# Fitting a minibinder to cyclic pyranopterin monophosphate synthase

This site asks a binder to cover a greasy stretch of helix, rich in isoleucine and methionine, while also accommodating the lysines, polar side chains and exposed backbone around it. The target is cyclic pyranopterin monophosphate synthase from Campylobacterota, possibly just one domain of it, and the binder is an 88-residue miniprotein that meets it with two helices.

Target sequence: MDLTHINEKHNPKMVDVGDKEITKRVATASGVIHMQKATKEAILKEKTKKGAVLQTAIIAAIMGSKKTSELIPMCHNILIDGVDIDIEEIEDGFKIIATAKTTSKTGIEMEALTAVSVGLLTIYDMAKAIDREMVISDIRLEYKSGGKSGTFKRS

Starting binder: GSSEEFEEDLSQIKRVADYFLEWLRRQGRFDLSEVRDFIEALIEEFSGNPRVQRLLRRLLRAYERGEISDIEEFVRALERILGIRIRR

Computed backbone of the complex, before any changes:
């Protein structure tokens, strides 16, 4: 990979002390888990042996986002100002949406992606006794703002 | 009302705590950093309820004072501070 060539194109914009600004950064990620109708209904009615599946997934997603640097070797440890987790129903399962915020020199998109990933895996783990064919898919960045690369918004 | 929302939040916290403690027991060792992370996640998720927030922050302070050094002490702190009953 030729990262050196890309960096050399930006070397004339030397990062001096005056250019190292801490900014507010936001990222939103989402992902889905697909399951049998009976499995979805059991989760909604809390008939699984593991109790409140969706609430547990929310807590696990928050905890997981704060461990991103432990799981993803190239990520710096970032203080997270807040993580908001929403879970929406979809026709054949659930969608997790994670919005993470920080005030930092680095972005927070990996923390949002990790939150979603851990939340989805938690749903899988808690419901696998009744459905081993669930599919996690479409883990993706939806939005980010702040930093040098500017705003991204998925169309 | 407000009293009903408080009890509903405590009921949800009890359910999540039962799961988390079962997970901790299965690990075969007690990791205090996992307990802190769990308490902080609860504070974040239940930020909309001031009564719940006060109790959760008392729980965090108990952790910070070293009052939670094993699973049984954590169970006792949850029951004492939040007024919930943890599954055995």
């Amino acid at each position: 990979m030729d990262l050196t060539h890309i960096n050399e194109k930006h070397n004339p914009k030397m990062v001096d002390v005056g250019d190292k600004e801490i900014t507010k950064r936001v990222a939103t990620a989402s992902g889905v888990i697909h399951m049998q109708k009976a499995t979805k209904e059991a989760i909604l009615k809390e008939k699984t042996k593991k109790g409140a599946v969706l609430q547990t997934a929310i807590i696990a997603a928050i905890m997981g986002s704060k461990k991103t640097s432990e799981l993803i070797p190239m990520c710096h440890n970032i203080l997270i100002d807040g993580v908001d987790i929403d879970i929406e129903e979809i026709e054949d399962g659930f969608k997790i949406i994670a919005t993470a915020k920080t005030t930092s020199k680095t972005g927070i998109e990996m923390e949002a992606l990790t939150a979603v990933s851990v939340g989805l895996l938690t749903i899988y783990d808690m419901a696998k006794a009744i459905d081993r064919e669930m599919v996690i898919s479409d883990i993706r960045l939806e939005y980010k703002s702040g930093g040098k690369s500017g705003t991204f918004k998925r169309s | 009302g407000s009293s009903e929302e408080f009890e509903e939040d405590l009921s949800q916290i009890k359910r999540v705590a039962d799961y988390f403690l079962e997970w901790l027991r299965r690990q075969g060792r007690f990791d205090l950093s996992e307990v802190r992370d769990f308490i902080e996640a609860l504070i974040e998720e239940f930020s909309g309820n001031p009564r719940v927030q006060r109790l959760l922050r008392r729980l965090l302070r108990a952790y910070e004072r070293g009052e939670i050094s094993d699973i049984e002490e954590f169970v006792r702190a949850l029951e004492r501070i939040l007024g919930i009953r943890i599954r055995r």

Every structure and outcome here is computed, and none is measured in a laboratory. Each design is made from the best one so far, called the template, and compared with it. All mutations are in the binder.

## The rim of the interface

What does E34->L, in helix 2, do to the starting binder?

Prediction: Computed binding stays about level. The binder's E34 forms a salt bridge with target K67, whereas leucine only grazes K67 and M63. Elsewhere, a bridge appears between binder D9 and target K49. The K67 pairing seems dispensable, perhaps because exposed charges are already well served by water. The template is unchanged.

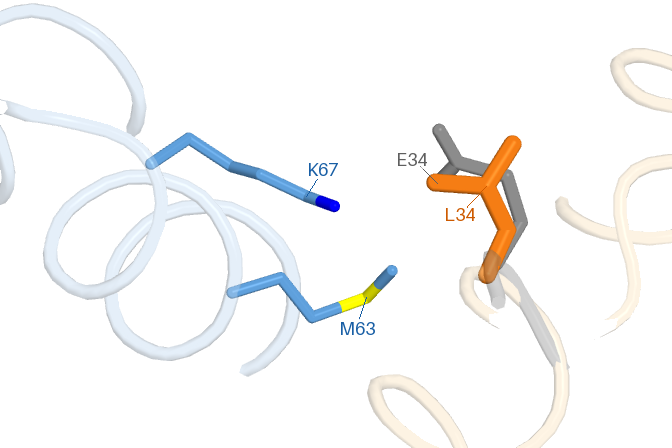
E34->L beside target M63 and K67, with the old side chain in gray, the new one in orange and target residues in blue. Dashes in these pictures mark polar contacts in a single prediction; the discussion ignores those that don't recur across predictions.

How does the binder respond to R15->G in helix 1?

Prediction: Predicted affinity rises. Arginine pairs with target E46 and rests against A52, while glycine makes only glancing contact with A52 and T56. Binder F46 gains contact with target Q55, and binder D37 loses its contact with M63. Removing a long side chain may let the helices settle differently, though the contacts do not clearly explain the gain. This design becomes the template.

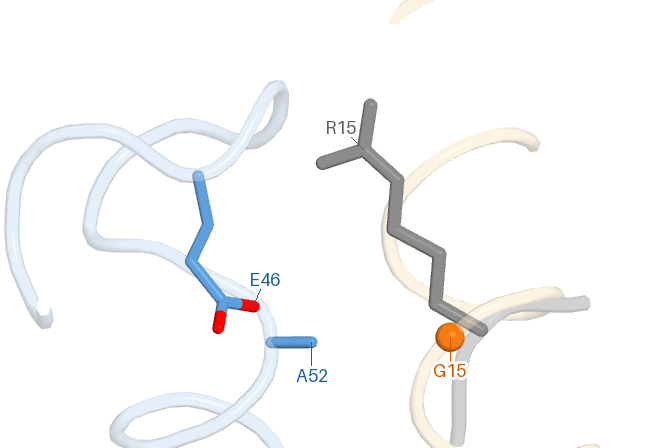
R15->G with target E46 and A52.

## Where the two helices meet the target

What comes of Y19->R/F38->V, one mutation in each helix?

Prediction: Computed binding goes down sharply. Arginine keeps the tyrosine's contacts with target T56 and M126, and turns its hydrogen bond with D125 into a salt bridge. At position 38, phenylalanine covers target I59 and M63, but valine reaches only M63. Binder V16 also loses touch with T56. Thinner hydrophobic cover is a plausible cause, but the two mutations cannot be judged separately. Neither is kept.

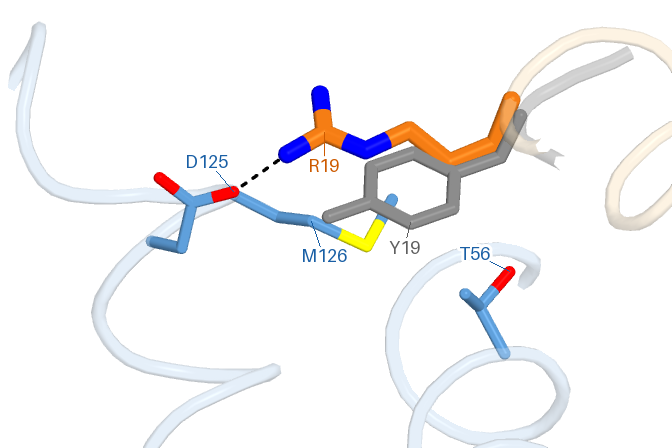
Y19->R with target T56, D125 and M126.

What happens with E45->M in helix 2?

Prediction: The predicted affinity falls. Glutamate lies along target Q55, I58 and I59 and hydrogen-bonds to Q55. Methionine touches the same residues without that bond, and binder F46 loses its hold on Q55. This suggests that a polar tip is useful here, despite the greasy neighbours. The template keeps E45.

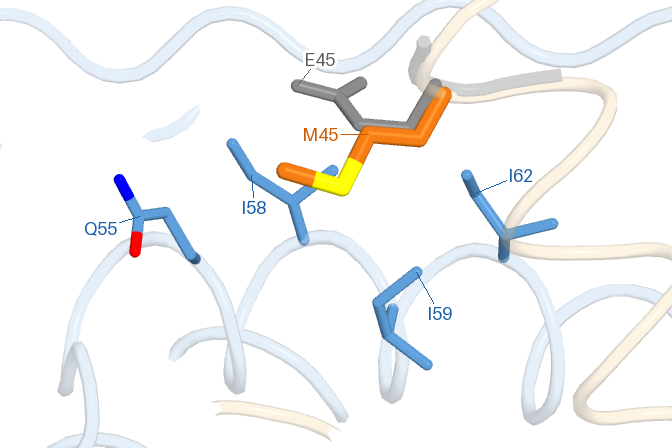
E45->M among target Q55, I58, I59 and I62.

How does F20->Q/L42->M, again spanning both helices, compare?

Prediction: Computed binding goes down. In the template, F20 sits against target M63 and L42 against I59, and each replacement only brushes its partner. Both mutations loosen nonpolar contact with the target helix, which probably accounts for the loss, although their shares are unknown. The pair is set aside.

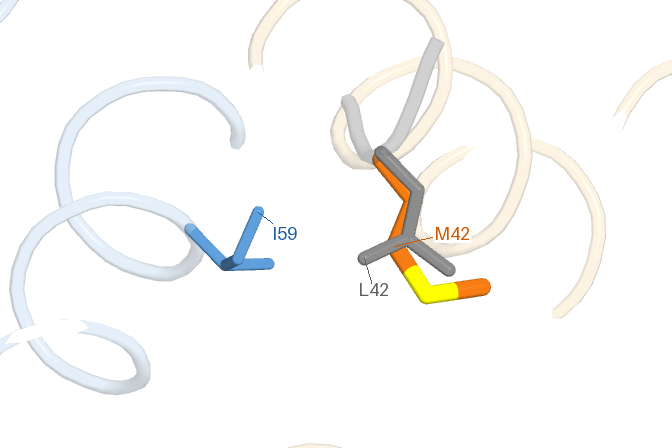
L42->M next to target I59.

What is the effect of E45->L?

Prediction: This design falls below the template in predicted affinity. Leucine keeps contact with target I58 and I59 but gives up Q55, hydrogen bond included. Binder F46 also leaves Q55, while D37 regains M63. As with methionine, hydrocarbon contact apparently cannot stand in for a polar end group. Glutamate stays.

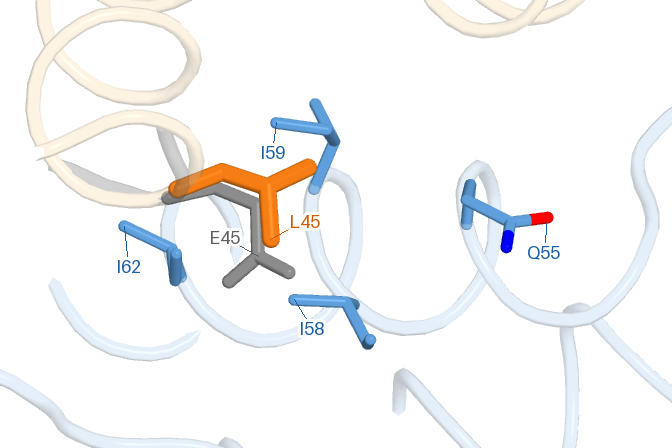
E45->L with target Q55, I58, I59 and I62.

What about Y19->N in helix 1?

Prediction: Computed binding goes up. Tyrosine leans on target T56 and M126 and hydrogen-bonds to D125. The much shorter asparagine instead forms hydrogen bonds with T56 and the backbone of G51. Binder F46 loses its close contact with Q55. A compact amide seems to suit the polar groups near the start of the target helix well enough to outweigh the lost ring. The template now carries R15->G/Y19->N.

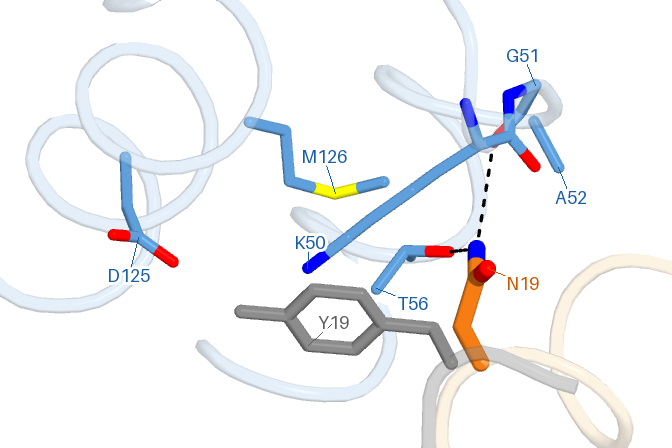
Y19->N with target K50, G51, A52, T56, D125 and M126.

## Helix 2 and the edge of the target's sheet

How does E45->I fare on this template?

Prediction: Predicted affinity falls steeply. Isoleucine touches target I58, I59 and also I62, but cannot hydrogen-bond to Q55. Although binder D37 picks up M63, V16 loses T56, N19 loses its bond to G51, and L42 loses I59. Beyond lacking a polar tip, a side chain that branches close to the backbone may shift the whole binder. The mutation is dropped.

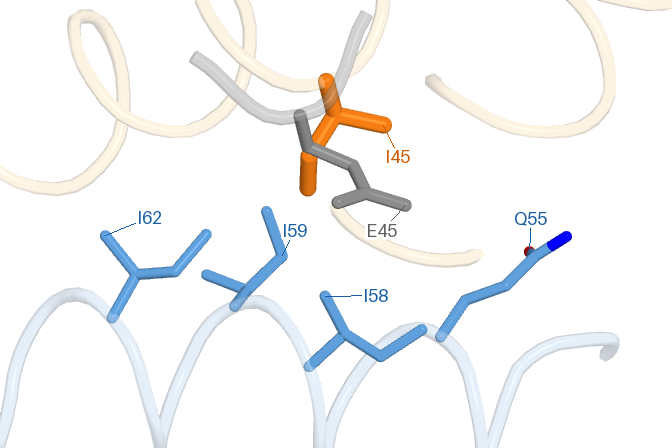
E45->I against target Q55, I58, I59 and I62.

What follows from A41->K, one turn earlier in helix 2?

Prediction: There is a large fall in computed binding. The alanine's methyl group nestles against target I59 and I62. With lysine, the binder cannot be placed reliably, so its new contacts are unknown. A long, charged side chain probably finds neither room nor a partner on this hydrophobic surface. A41 remains.

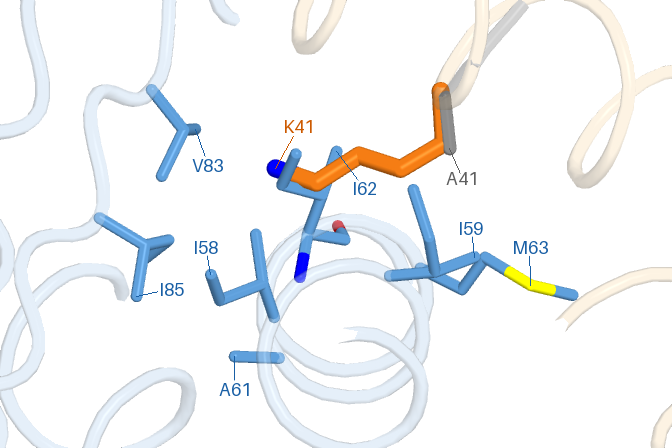
A41->K, laid onto the earlier design's pose, with target I58, I59, A61, I62, M63, V83 and I85.

Where does E44->I, also in helix 2, leave the binder?

Prediction: Predicted affinity is essentially unchanged. Glutamate forms a salt bridge with target K66, lies against G82 and V83 in a strand, and hydrogen-bonds to the V83 backbone. Isoleucine exchanges all of this for contact with I62. The position seems able to work through either polar or nonpolar contact. With no clear gain, the template keeps E44.

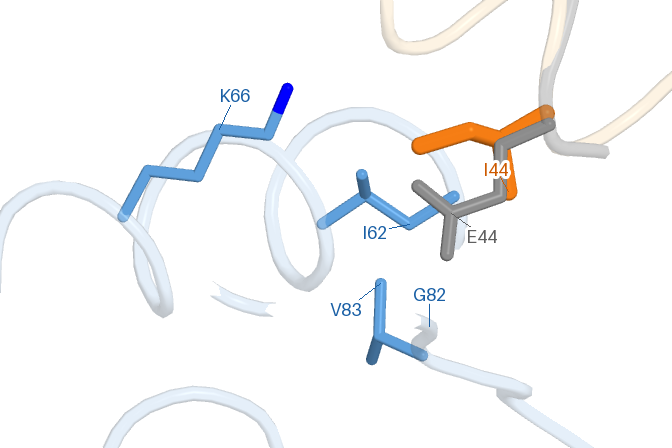
E44->I with target I62, K66, G82 and V83.

What does L42->Y do on the same helix?

Prediction: Computed binding goes down by a wide margin. Tyrosine touches target I59 just as leucine does, but binder E45 loses contact with I58, while D37 gains M63. The larger ring may wedge the surfaces apart or disturb the binder's own packing, though these small contact changes do not explain so large a loss. Leucine is retained.

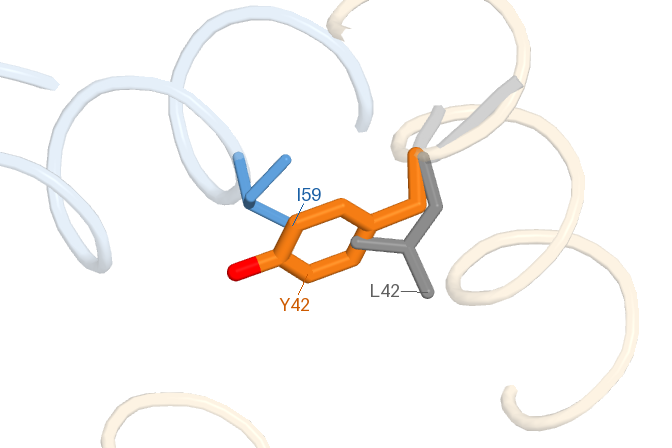
L42->Y beside target I59.

What results from the charge reversal E44->K?

Prediction: The predicted affinity falls. Lysine makes a salt bridge with target D84, replacing the glutamate's contacts with K66, G82 and V83. Binder E40 takes over the pairing with K66, and D37 meets M63. Isoleucine gives up the same glutamate contacts at no clear cost, so the trouble may be a positive charge near K66, or the absence of compensating contact with I62. The template stands.

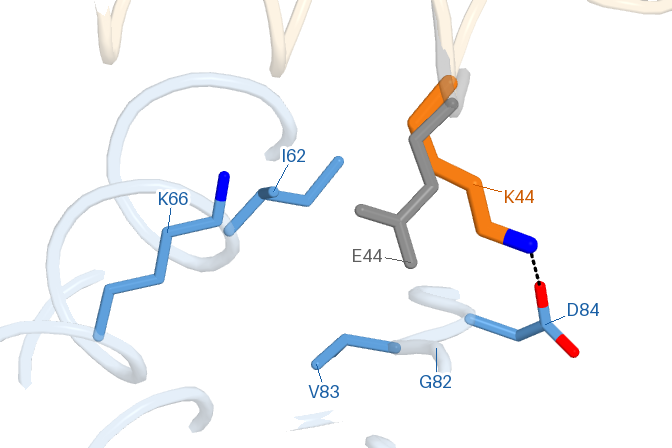
E44->K with target I62, K66, G82, V83 and D84.

## Along the contact faces of both helices

How does V16->Y, in helix 1, affect the complex?

Prediction: Computed binding goes down heavily. Valine fits against target Q55, T56 and I59, and with tyrosine in its place no trustworthy arrangement of the complex emerges. The likely reason is that the helices approach too closely here to admit an aromatic ring. V16 is kept.

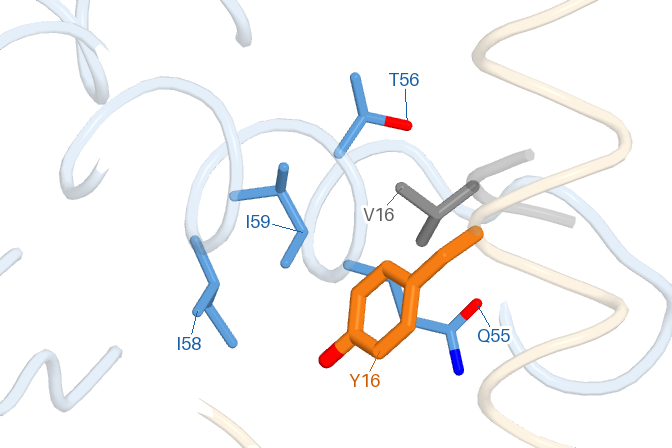
V16->Y with target Q55, T56, I58 and I59.

What is the outcome of E44->P in helix 2?

Prediction: Predicted affinity falls far below the template's. The glutamate's links to target K66, G82 and V83 vanish, and proline makes no lasting contact of its own. The neighbouring binder residue E45 gains I62 but loses its hydrogen bond to Q55. Proline lacks the backbone NH that a helix needs, so local distortion could explain why it does worse than isoleucine or lysine. It is not carried forward.

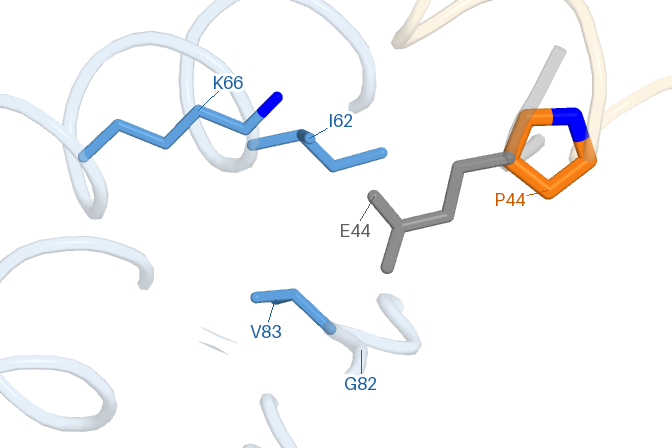
E44->P near target I62, K66, G82 and V83.

What does F20->I/E22->D change in helix 1?

Prediction: Computed binding hardly moves. In this template F20 only skims target M63, and isoleucine does not consistently reach the target. Nor does either acid at position 22. Binder Q12 loses Q55, while D37 gains M63 and E40 pairs with K66. Both mutated positions appear peripheral in this pose, and the template stays as it is.

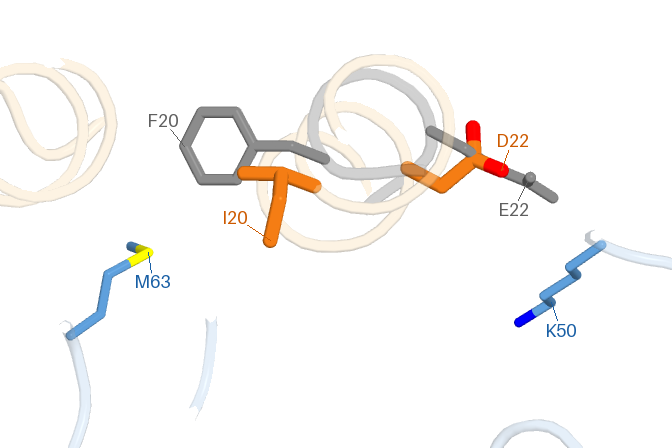
F20->I/E22->D with target K50 and M63.

What happens with E45->R/F46->Y in helix 2?

Prediction: Predicted affinity rises. Arginine keeps the glutamate's contacts with target I58 and I59, but trades the hydrogen bond to Q55 for one to the backbone of I85. Tyrosine at 46, like phenylalanine, only brushes Q55. A long nonpolar stem with a polar tip fits the pattern at position 45, and the Q55 bond itself appears replaceable. Because the mutations come together, neither can take the credit alone. Both enter the template.

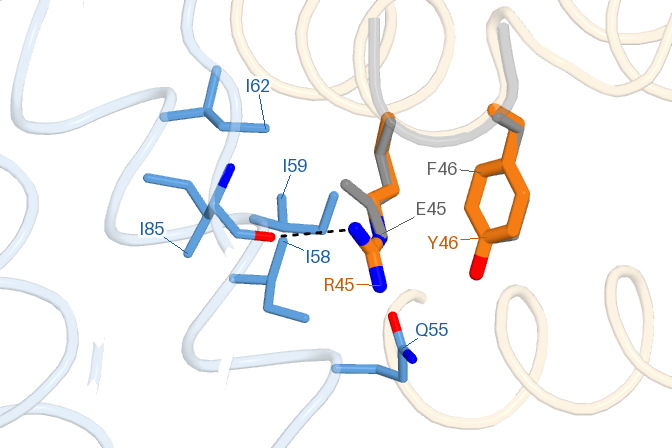
E45->R/F46->Y with target Q55, I58, I59, I62 and I85.

## The resulting interface

The best design overall carries R15->G/Y19->N/E45->R/F46->Y. Its predicted affinity is far above that of the starting binder, and its interface is modelled with confidence.

Final binder: GSSEEFEEDLSQIKGVADNFLEWLRRQGRFDLSEVRDFIEALIERYSGNPRVQRLLRRLLRAYERGEISDIEEFVRALERILGIRIRR

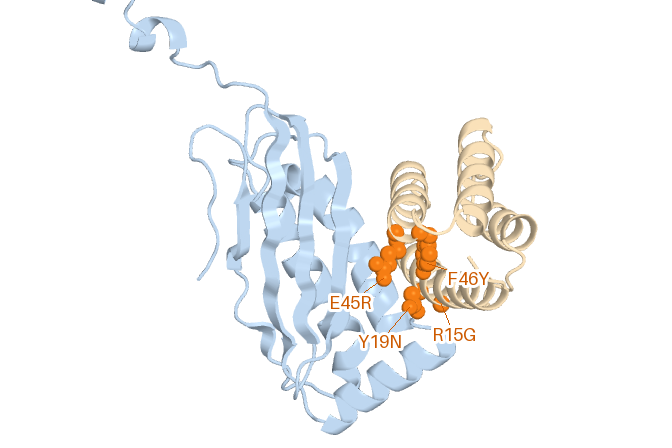
The whole final complex, with the target in pale blue, the binder in pale orange and side chains that differ from the start as orange spheres.

The predictions favor a close hydrophobic fit over target I59, I62 and M63. On the binder, this means compact V16 and A41, leucine at 42, and probably the ring of F38, which is changed only in combination. Along helix 1, they favor glycine over arginine at 15 and a short amide at 19 to hydrogen-bond with target T56, while Q12 rests on Q55.

At binder position 45, they favor a side chain that lies across target I58 and I59 and ends in a hydrogen-bonding group, with arginine alongside Y46 the best combination tried. The rim is more forgiving: E34 pairs with target K67 and E44 with K66, yet leucine and isoleucine, respectively, do about as well. Binder R87 ends up near the like charge of target K50, a possible liability that remains untested.

The changes that lower predicted affinity, and so are best avoided, are tyrosine at 16 or 42, lysine at 41, lysine or proline at 44, and a purely nonpolar side chain at 45.